# Nanobody mutations at the surface of a Henriciella DUF3892 protein

The binder covers a patch of β-strands and adjoining loops on a DUF3892 domain-containing protein from Henriciella. This surface is largely aromatic and aliphatic, with an arginine and a glutamate among its exposed side chains. The binder is a 124-residue nanobody that reaches it mainly through its CDR2 and CDR3 loops.

Target sequence: MMKARQVKWVERNETDPHRRISRLGGDDFTHTVLEAIMNVHHGECRYWMIYQGAPVWIVLDTRPGAAYLRTEFDAGEPDMLLSLPGETKAR

Starting nanobody: QVQLQESGGGLVQAGGSLRLSCAASGRISDISSTGWFRQAPGKEREFVATVMEGGGIIVYADFVKGRFTLSRDNAKNMVYLQMNSLKPEDTAVYYCGATSGDVSSFTLRSIKYWGQGTQVTVSS

Modelled complex:
């Protein structure tokens, strides 16, 4: 069983429209988005977040030219993930 | 189709305890995540606790912190919420909810099956 980690913040990437998140983290970890994608892909880690007070799984998705992360209920763009505060505000 | 039946609600003084039960019946294989929401008068239904399937983790809402414990008995298709150190603010109807299929995130919008609710009233 891989560790399930709560994501509490994201760092936005305003210059890459295909990967709008560059890093994500929680109380005891910081991962680059590429590291997190590889962790999910290889079953090393699972990620989840609280959205509007309730827990949601973060899943791997693909589009032409890129893999990226979104929540189970995002419709393509990771809008729920992007709703999280930045690292400085979360700390 | 799945039926969820809550029990264990009632009236208790502040500081007291209650144990809520949720019995699942019917097409149990359809169920993914099971857990609890609550709704106080005039408020929206809010998440309390779940075992979030796909990772086997137990998640509690912030307000629970240490006072409630979720457990389950898979052989009996039962999920329990042990509620200790109850406060008047915990007064609400408590609903068992379940997701189905490959949906295991536990949000208000993802619940496919709801129980009828059980009233918990905590007097000061």
């Amino acid at each position: 069983m891989m560790k399930a980690r709560q994501v509490k913040w994201v760092e936005r990437n305003e210059t890459d429209p295909h990967r709008r998140i560059s890093r994500l983290g929680g109380d005891d970890f910081t991962h680059t988005v590429l590291e997190a994608i590889m962790n999910v892909h290889h079953g090393e880690c699972r990620y989840w977040m609280i959205y509007q007070g309730a827990p949601v799984w973060i899943v791997l998705d693909t589009r032409p030219g890129a893999a990226y992360l979104r929540t189970e209920f995002d419709a393509g763009e990771p809008d729920m993930l992007l709703s999280l505060p930045g690292e400085t505000k979360a700390r | 189709q799945v039926q969820l039946q809550e029990s264990g609600g009632g009236l208790v003084q502040a500081g007291g305890s209650l144990r809520l039960s949720c019995a699942a019946s019917g097409r149990i294989s359809d169920i993914s995540s099971t857990g609890w929401f609550r709704q106080a008068p005039g408020k929206e239904r809010e998440f309390v606790a779940t075992v979030m399937e796909g990772g086997g983790i137990i998640v509690y809402a912030d307000f629970v912190k240490g006072r409630f414990t979720l457990s389950r008995d898979n052989a009996k298709n039962m999920v329990y919420l042990q509620m200790n150190s109850l406060k008047p603010e915990d007064t609400a109807v408590y609903y068992c909810g379940a997701t189905s299929g490959d949906v295991s995130s536990f949000t208000l919008r993802s619940i496919k099956y709801w129980g009828q609710g059980t009233q918990v009233t905590v007097s000061s």

Every structure and effect described here comes from computation, and none is measured. Residues are numbered sequentially along each chain, without an antibody numbering scheme. Each step introduces binder mutations into the parent sequence, meaning the best design so far, and is compared with it.

## CDR3 and CDR2 along the target strands

For V103I/T107M, predicted affinity goes up. Binder Ile103 rests against target Phe73, as valine does. At position 107, threonine meets only target Ala54, whereas the longer methionine reaches a hydrophobic cluster of Tyr51, Val56, Phe73 and Met80. Binder Ser104 loses its hydrogen bond to target Trp57. Added nonpolar contact may explain the gain, though neither mutation can be credited alone. Both enter the parent sequence.

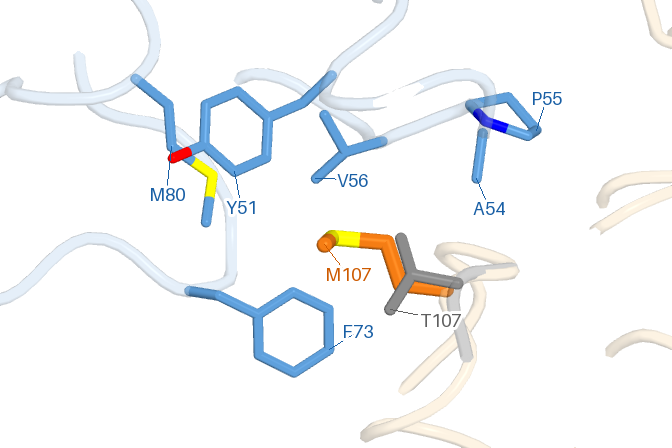
T107M is shown with the old side chain in gray, the new one in orange and target residues, including Tyr51, Val56, Phe73 and Met80, in blue. These views use one predicted model apiece and draw its polar contacts as dashes; only those that persist from model to model count as bonds in the text.

The predicted outcome of E53L for target engagement is a loss. Glutamate and leucine at this CDR2 position make the same backbone hydrogen bond to target Trp57, so the contacts do not explain the decline. Glu53 stays.

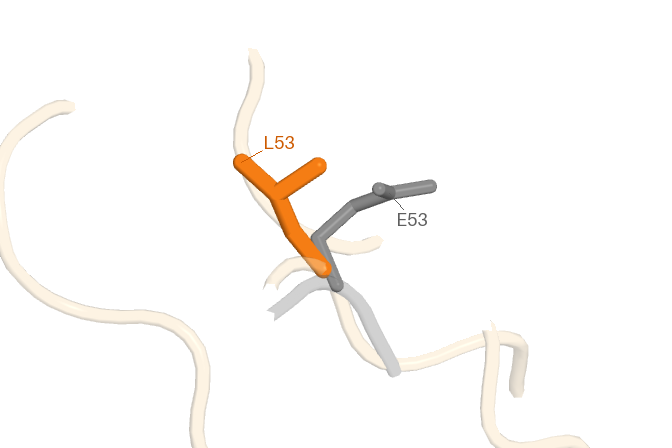
E53L is shown with no target residue near enough to draw.

The G55A/I57L/S104R/M107I form is predicted to grip the target about as tightly as the parent sequence. Binder Ala55 remains peripheral, Leu57 only grazes target Ala4 and Trp48, and Arg104 approaches the like charge of target Arg46. Binder Ile107 reaches just Ala54 and Phe73 on the target. The backbone hydrogen bonds from binder residues 53 and 54 also disappear, as does Phe106's packing against target Pro55. These losses leave the even result unexplained, and the mutations are set aside.

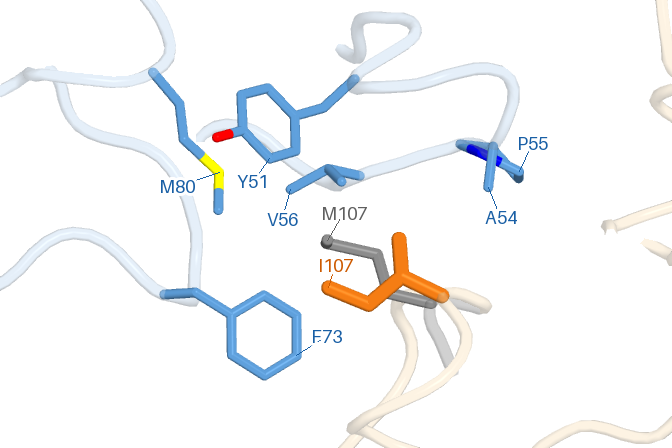
M107I is shown beside target Tyr51, Ala54, Val56, Phe73 and Met80.

## Around target Glu72 and Phe73

With S105V, predicted affinity drops sharply, and the complex cannot be modelled reliably. Binder Ser105 sits against target Val56 and Phe73, hydrogen bonding to the Trp57 backbone and to Glu72. Valine replaces the hydroxyl with a branched, nonpolar group. This site probably needs a small side chain able to satisfy those polar partners, and serine is retained.

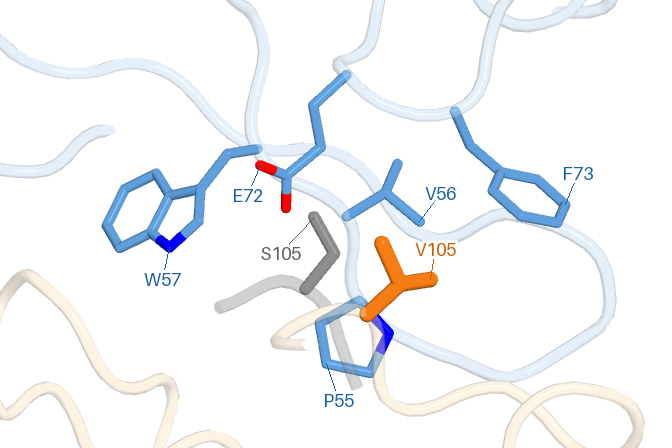
S105V is shown among target Val56, Trp57, Glu72 and Phe73.

For M52K/S104D, the computed outcome is a large loss of engagement, with no dependable binding pose. Binder Met52 lies on target Trp48, Pro55 and Trp57, where lysine would bring a charge onto a nonpolar surface. Aspartate at 104 would add negative charge near target Glu72. Either could be responsible, and neither is kept.

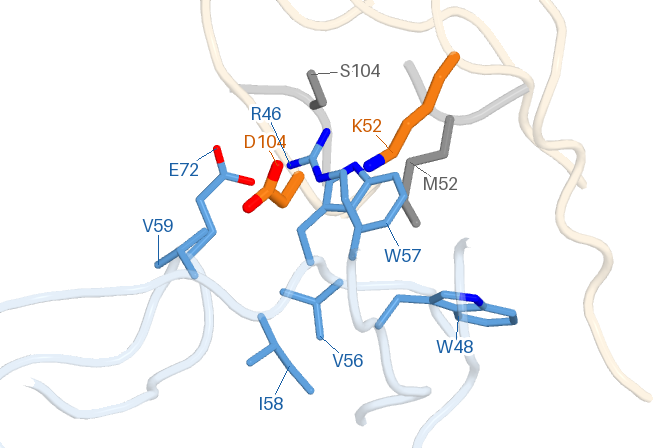
M52K/S104D is laid onto the parent's pose near target Trp48, Trp57 and Glu72.

The I57A/S104T/F106M/M107E form is expected to grip far less tightly, and its placement is uncertain. Binder Ala57 would offer little to target Ala4, Trp48 and Trp57, while Thr104 adds branching where the backbone binds target Glu72. Met106 removes the ring that lies on target Pro55, and Glu107 puts a charge by the hydrophobic cluster. The causes cannot be separated, and the parent sequence stands.

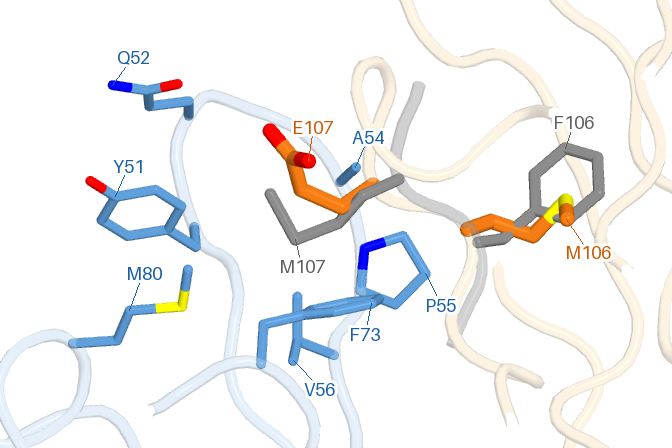
F106M and M107E are shown near target Tyr51, Pro55, Val56, Phe73 and Met80.

Predicted affinity rises with S104K. Binder Lys104 keeps serine's backbone hydrogen bond to target Glu72, while binder Met52 loses contact with target Trp48. No new contact accounts for the gain. Attraction to Glu72 is plausible, although no salt bridge appears and the earlier Arg104 combination, which brings its charge near target Arg46, gives no gain. Lys104 is carried forward.

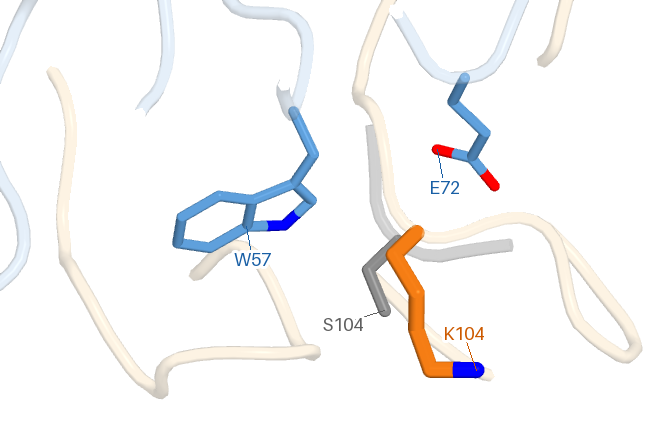
S104K is shown beside target Trp57 and Glu72.

E53A has essentially no predicted effect on engagement. The backbone hydrogen bond to target Trp57 survives the shortening, suggesting that the glutamate side chain contributes little. The earlier leucine result shows that not every replacement is equivalent. The parent sequence is unchanged.

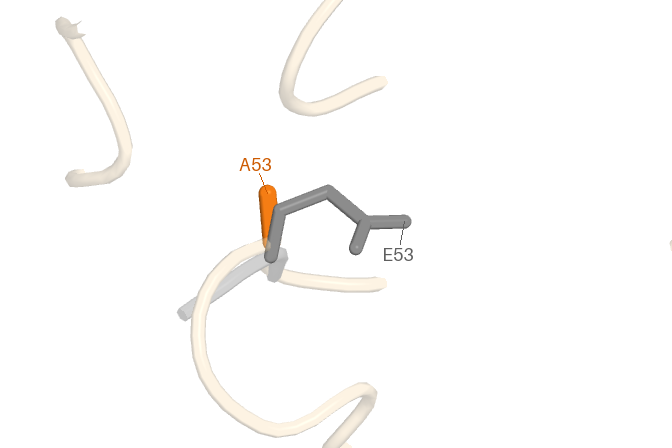
E53A is shown with no target residue within drawing range.

The M107T form is modelled to hold the target about as tightly. Threonine gives up target Tyr51, Val56, Phe73 and Met80 in exchange for Ala54, while binder Met52 regains target Trp48. Methionine's broader contact therefore seems dispensable in this background, which cautions against crediting it for the first step. Met107 remains.

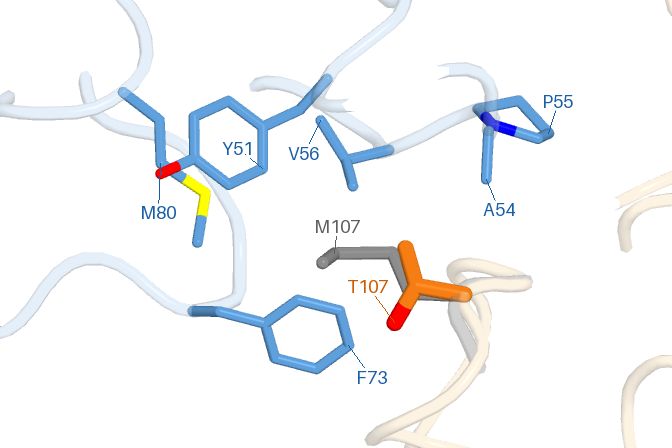
M107T is shown near target Tyr51, Ala54, Val56, Phe73 and Met80.

For I103R/S105M, predicted affinity is down steeply. Binder Arg103 trades packing on target Phe73 for a salt bridge to Glu72. Met105 reaches target Tyr51, Val56, Phe73 and Met80 but forfeits all of serine's hydrogen bonds. Binder Phe47 also leaves target Gly53 and Ala54, and Ile57 leaves Trp48, although Met52 and Met107 gain contacts. The new interactions apparently cannot replace the old, consistent with the S105V result. The pair is discarded.

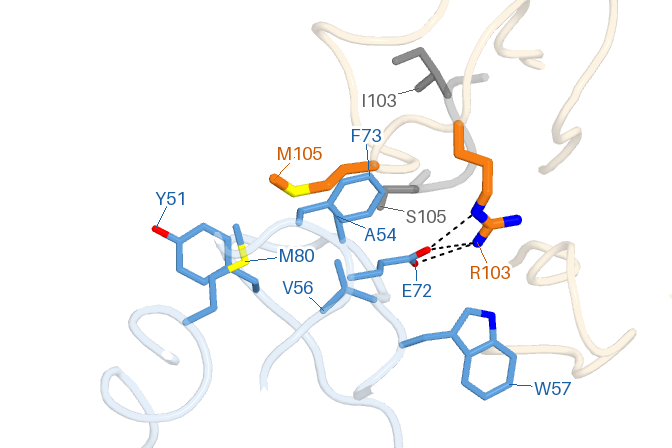
I103R/S105M is shown near target Tyr51, Val56, Glu72 and Phe73, with the old binder laid onto the new pose.

The predicted outcome of I103L/F106T/R109Q/S110D is a large loss, and no trustworthy complex emerges. Binder residues 103 and 110 both contact target Phe73, so the mutations reshape one neighbor of that ring and charge another. Thr106 changes the residue whose backbone pairs with target Pro55, whereas Arg109 has only marginal contacts to lose. No single cause can be assigned, and none of these mutations is retained.

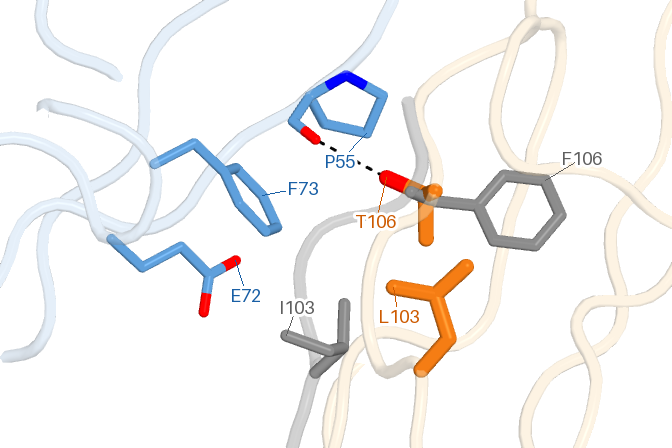
I103L and F106T are shown beside target Pro55, Glu72 and Phe73.

## Around target Arg46, Trp48 and Trp57

The E53A/G54W/I57L/R109E form is predicted to grip more tightly. Binder Trp54 preserves glycine's backbone hydrogen bond to target Arg46 and adds packing against Arg46 and Trp57, both suitable partners for an aromatic ring. Ala53 and Leu57 keep their predecessors' contacts, and residue 109 shifts from grazing target Phe73 and Met80 to grazing Gln52. Binder Lys104 gains a backbone hydrogen bond to target Trp57. Tryptophan is a plausible contributor but is not tested alone. All four mutations join the parent sequence.

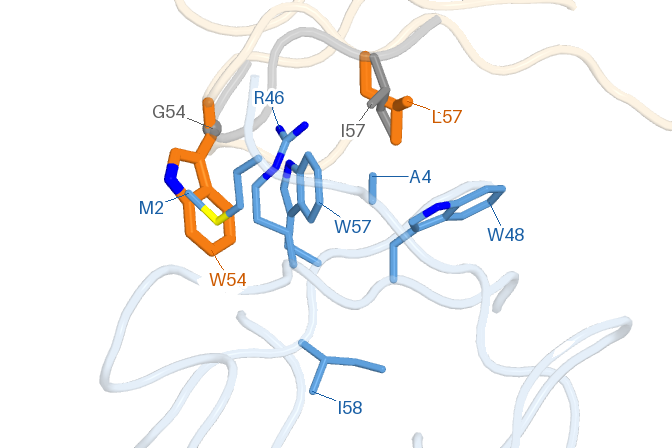
G54W and I57L are shown near target Ala4, Arg46, Trp48 and Trp57.

W54Q/G55A/L57V/E109L lowers predicted affinity. Binder Gln54 still lies against target Arg46 and Trp57 but loses the backbone hydrogen bond, and the shorter Val57 no longer reaches target Ala4. Leu109 makes no persistent contact. New packing of binder Ala55 on target Trp57, and of Met52 on Trp48, apparently fails to compensate. The parent sequence is kept.

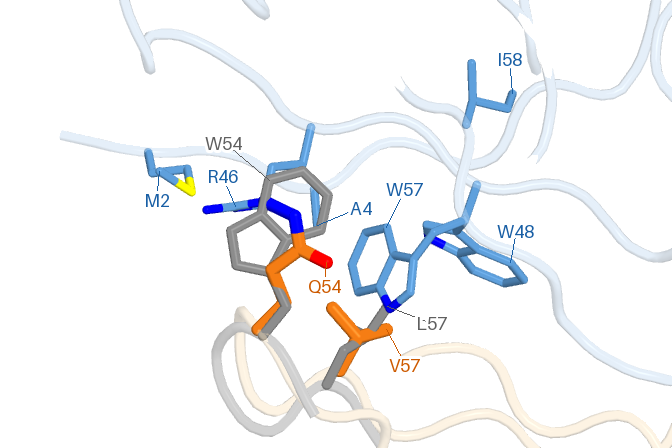
W54Q and L57V are shown beside target Ala4, Arg46, Trp48 and Trp57.

For G55D/L57R/V59F/E109D, the computed outcome is much weaker engagement, without a reliable pose. Binder Leu57 and Val59 together cover target Ala4, Trp48, Pro55 and Trp57. Arginine would introduce charge there, and phenylalanine may crowd the surface. The aspartates replace residues with only slight target contact. Individual effects remain unresolved, and the variant is dropped.

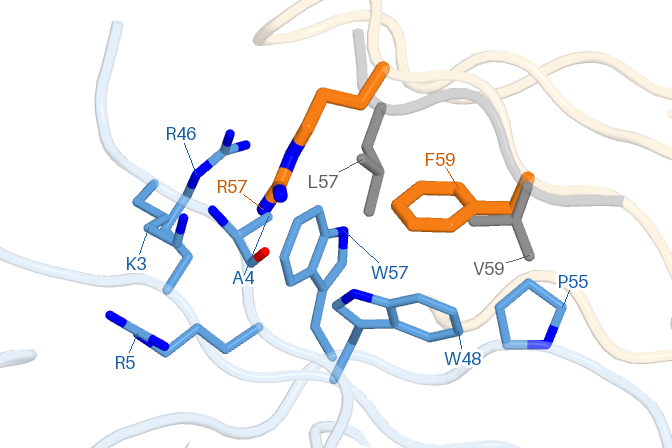
L57R and V59F are laid onto the parent's pose near target Ala4, Trp48, Pro55 and Trp57.

The W54R/D102Y/S105G/S110R form is expected to hold the target far less tightly. Binder Gly105 keeps only the backbone hydrogen bond to target Glu72. Arg54 retains its backbone bond to target Arg46 but loses tryptophan's packing. Tyr102 finds no lasting partner, and Arg110 still meets target Phe73. Binder Phe47, Lys104 and Met107 also shed contacts, while Phe106 regains packing on target Pro55. Removal of the serine hydroxyl again plausibly contributes, and nothing is carried forward.

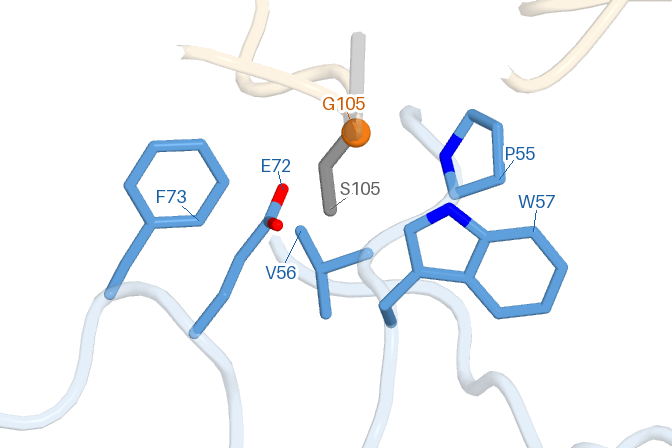
S105G is shown among target Val56, Trp57, Glu72 and Phe73.

With K104Q, predicted affinity falls. Binder Gln104 makes the same backbone hydrogen bonds to target Trp57 and Glu72 as lysine. With contacts unchanged, the result fits the inference that lysine's charge helps near Glu72. Lys104 stays.

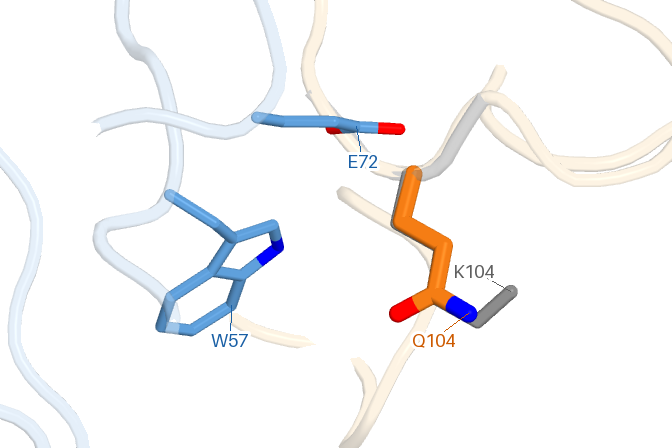
K104Q is shown next to target Trp57 and Glu72.

The predicted outcome of G55N/L57F is a large loss of engagement. Binder Phe57 touches target Ala4, Trp48 and Trp57 just as leucine does, and Asn55 loses glycine's glancing contact with target Arg46. These contacts do not explain so large a decline. A bulky ring or a less flexible loop could contribute, and neither mutation is adopted.

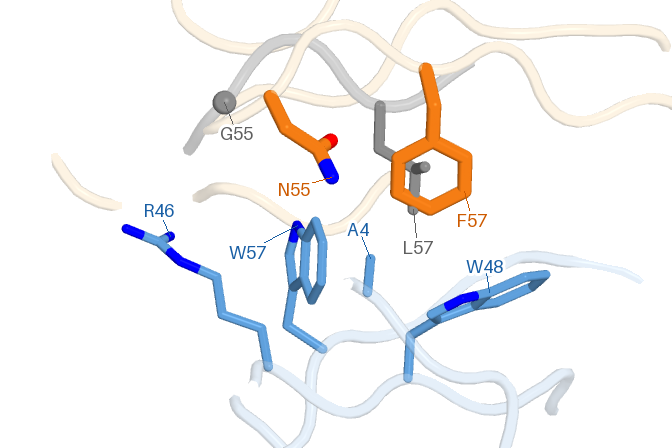
G55N/L57F is shown near target Ala4, Arg46, Trp48 and Trp57.

## The whole interface

The best design carries E53A/G54W/I57L/V103I/S104K/T107M/R109E. It is predicted to bind far better than the starting nanobody, and its interface is modelled with confidence.

Final nanobody: QVQLQESGGGLVQAGGSLRLSCAASGRISDISSTGWFRQAPGKEREFVATVMAWGGLIVYADFVKGRFTLSRDNAKNMVYLQMNSLKPEDTAVYYCGATSGDIKSFMLESIKYWGQGTQVTVSS

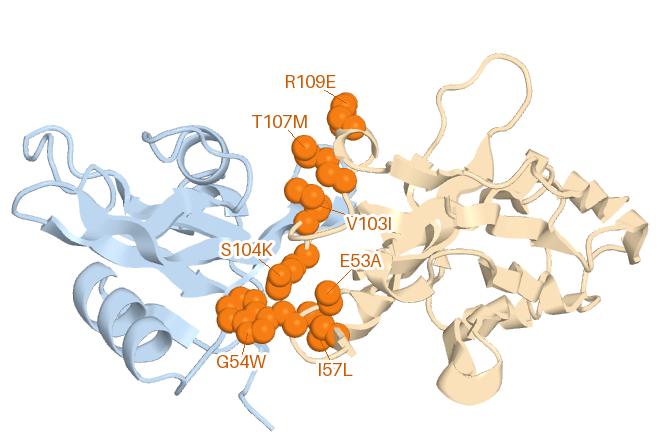
The final complex is shown with the target in pale blue, the binder in pale orange and side chains that differ from the start as orange spheres.

In CDR3, the predictions most clearly favor serine at binder position 105, bonded to target Glu72 and the Trp57 backbone. Every variant replacing it fares far worse, although only valine is tested alone. Lysine at 104 is favored over both serine and glutamine. Binder Ile103 and Ser110 contact target Phe73, and the Phe106 backbone pairs with target Pro55. Position 107 accepts methionine or threonine about equally.

In CDR2, the predictions favor nonpolar cover for target Ala4, Trp48, Pro55 and Trp57, supplied by binder Met52, Leu57 and Val59 with help from framework Phe47. Tryptophan at 54 suits target Arg46 and Trp57, though that evidence comes from combined mutations. Position 53 binds through its backbone and accepts glutamate or alanine, and no variant replacing Gly55 improves on its parent.

The predictions disfavor leucine at 53 and loss of the hydroxyl at 105. More tentatively, they argue against charged residues at 52, 57 or 107, an acidic residue at 104, and aromatic bulk at 57 or 59.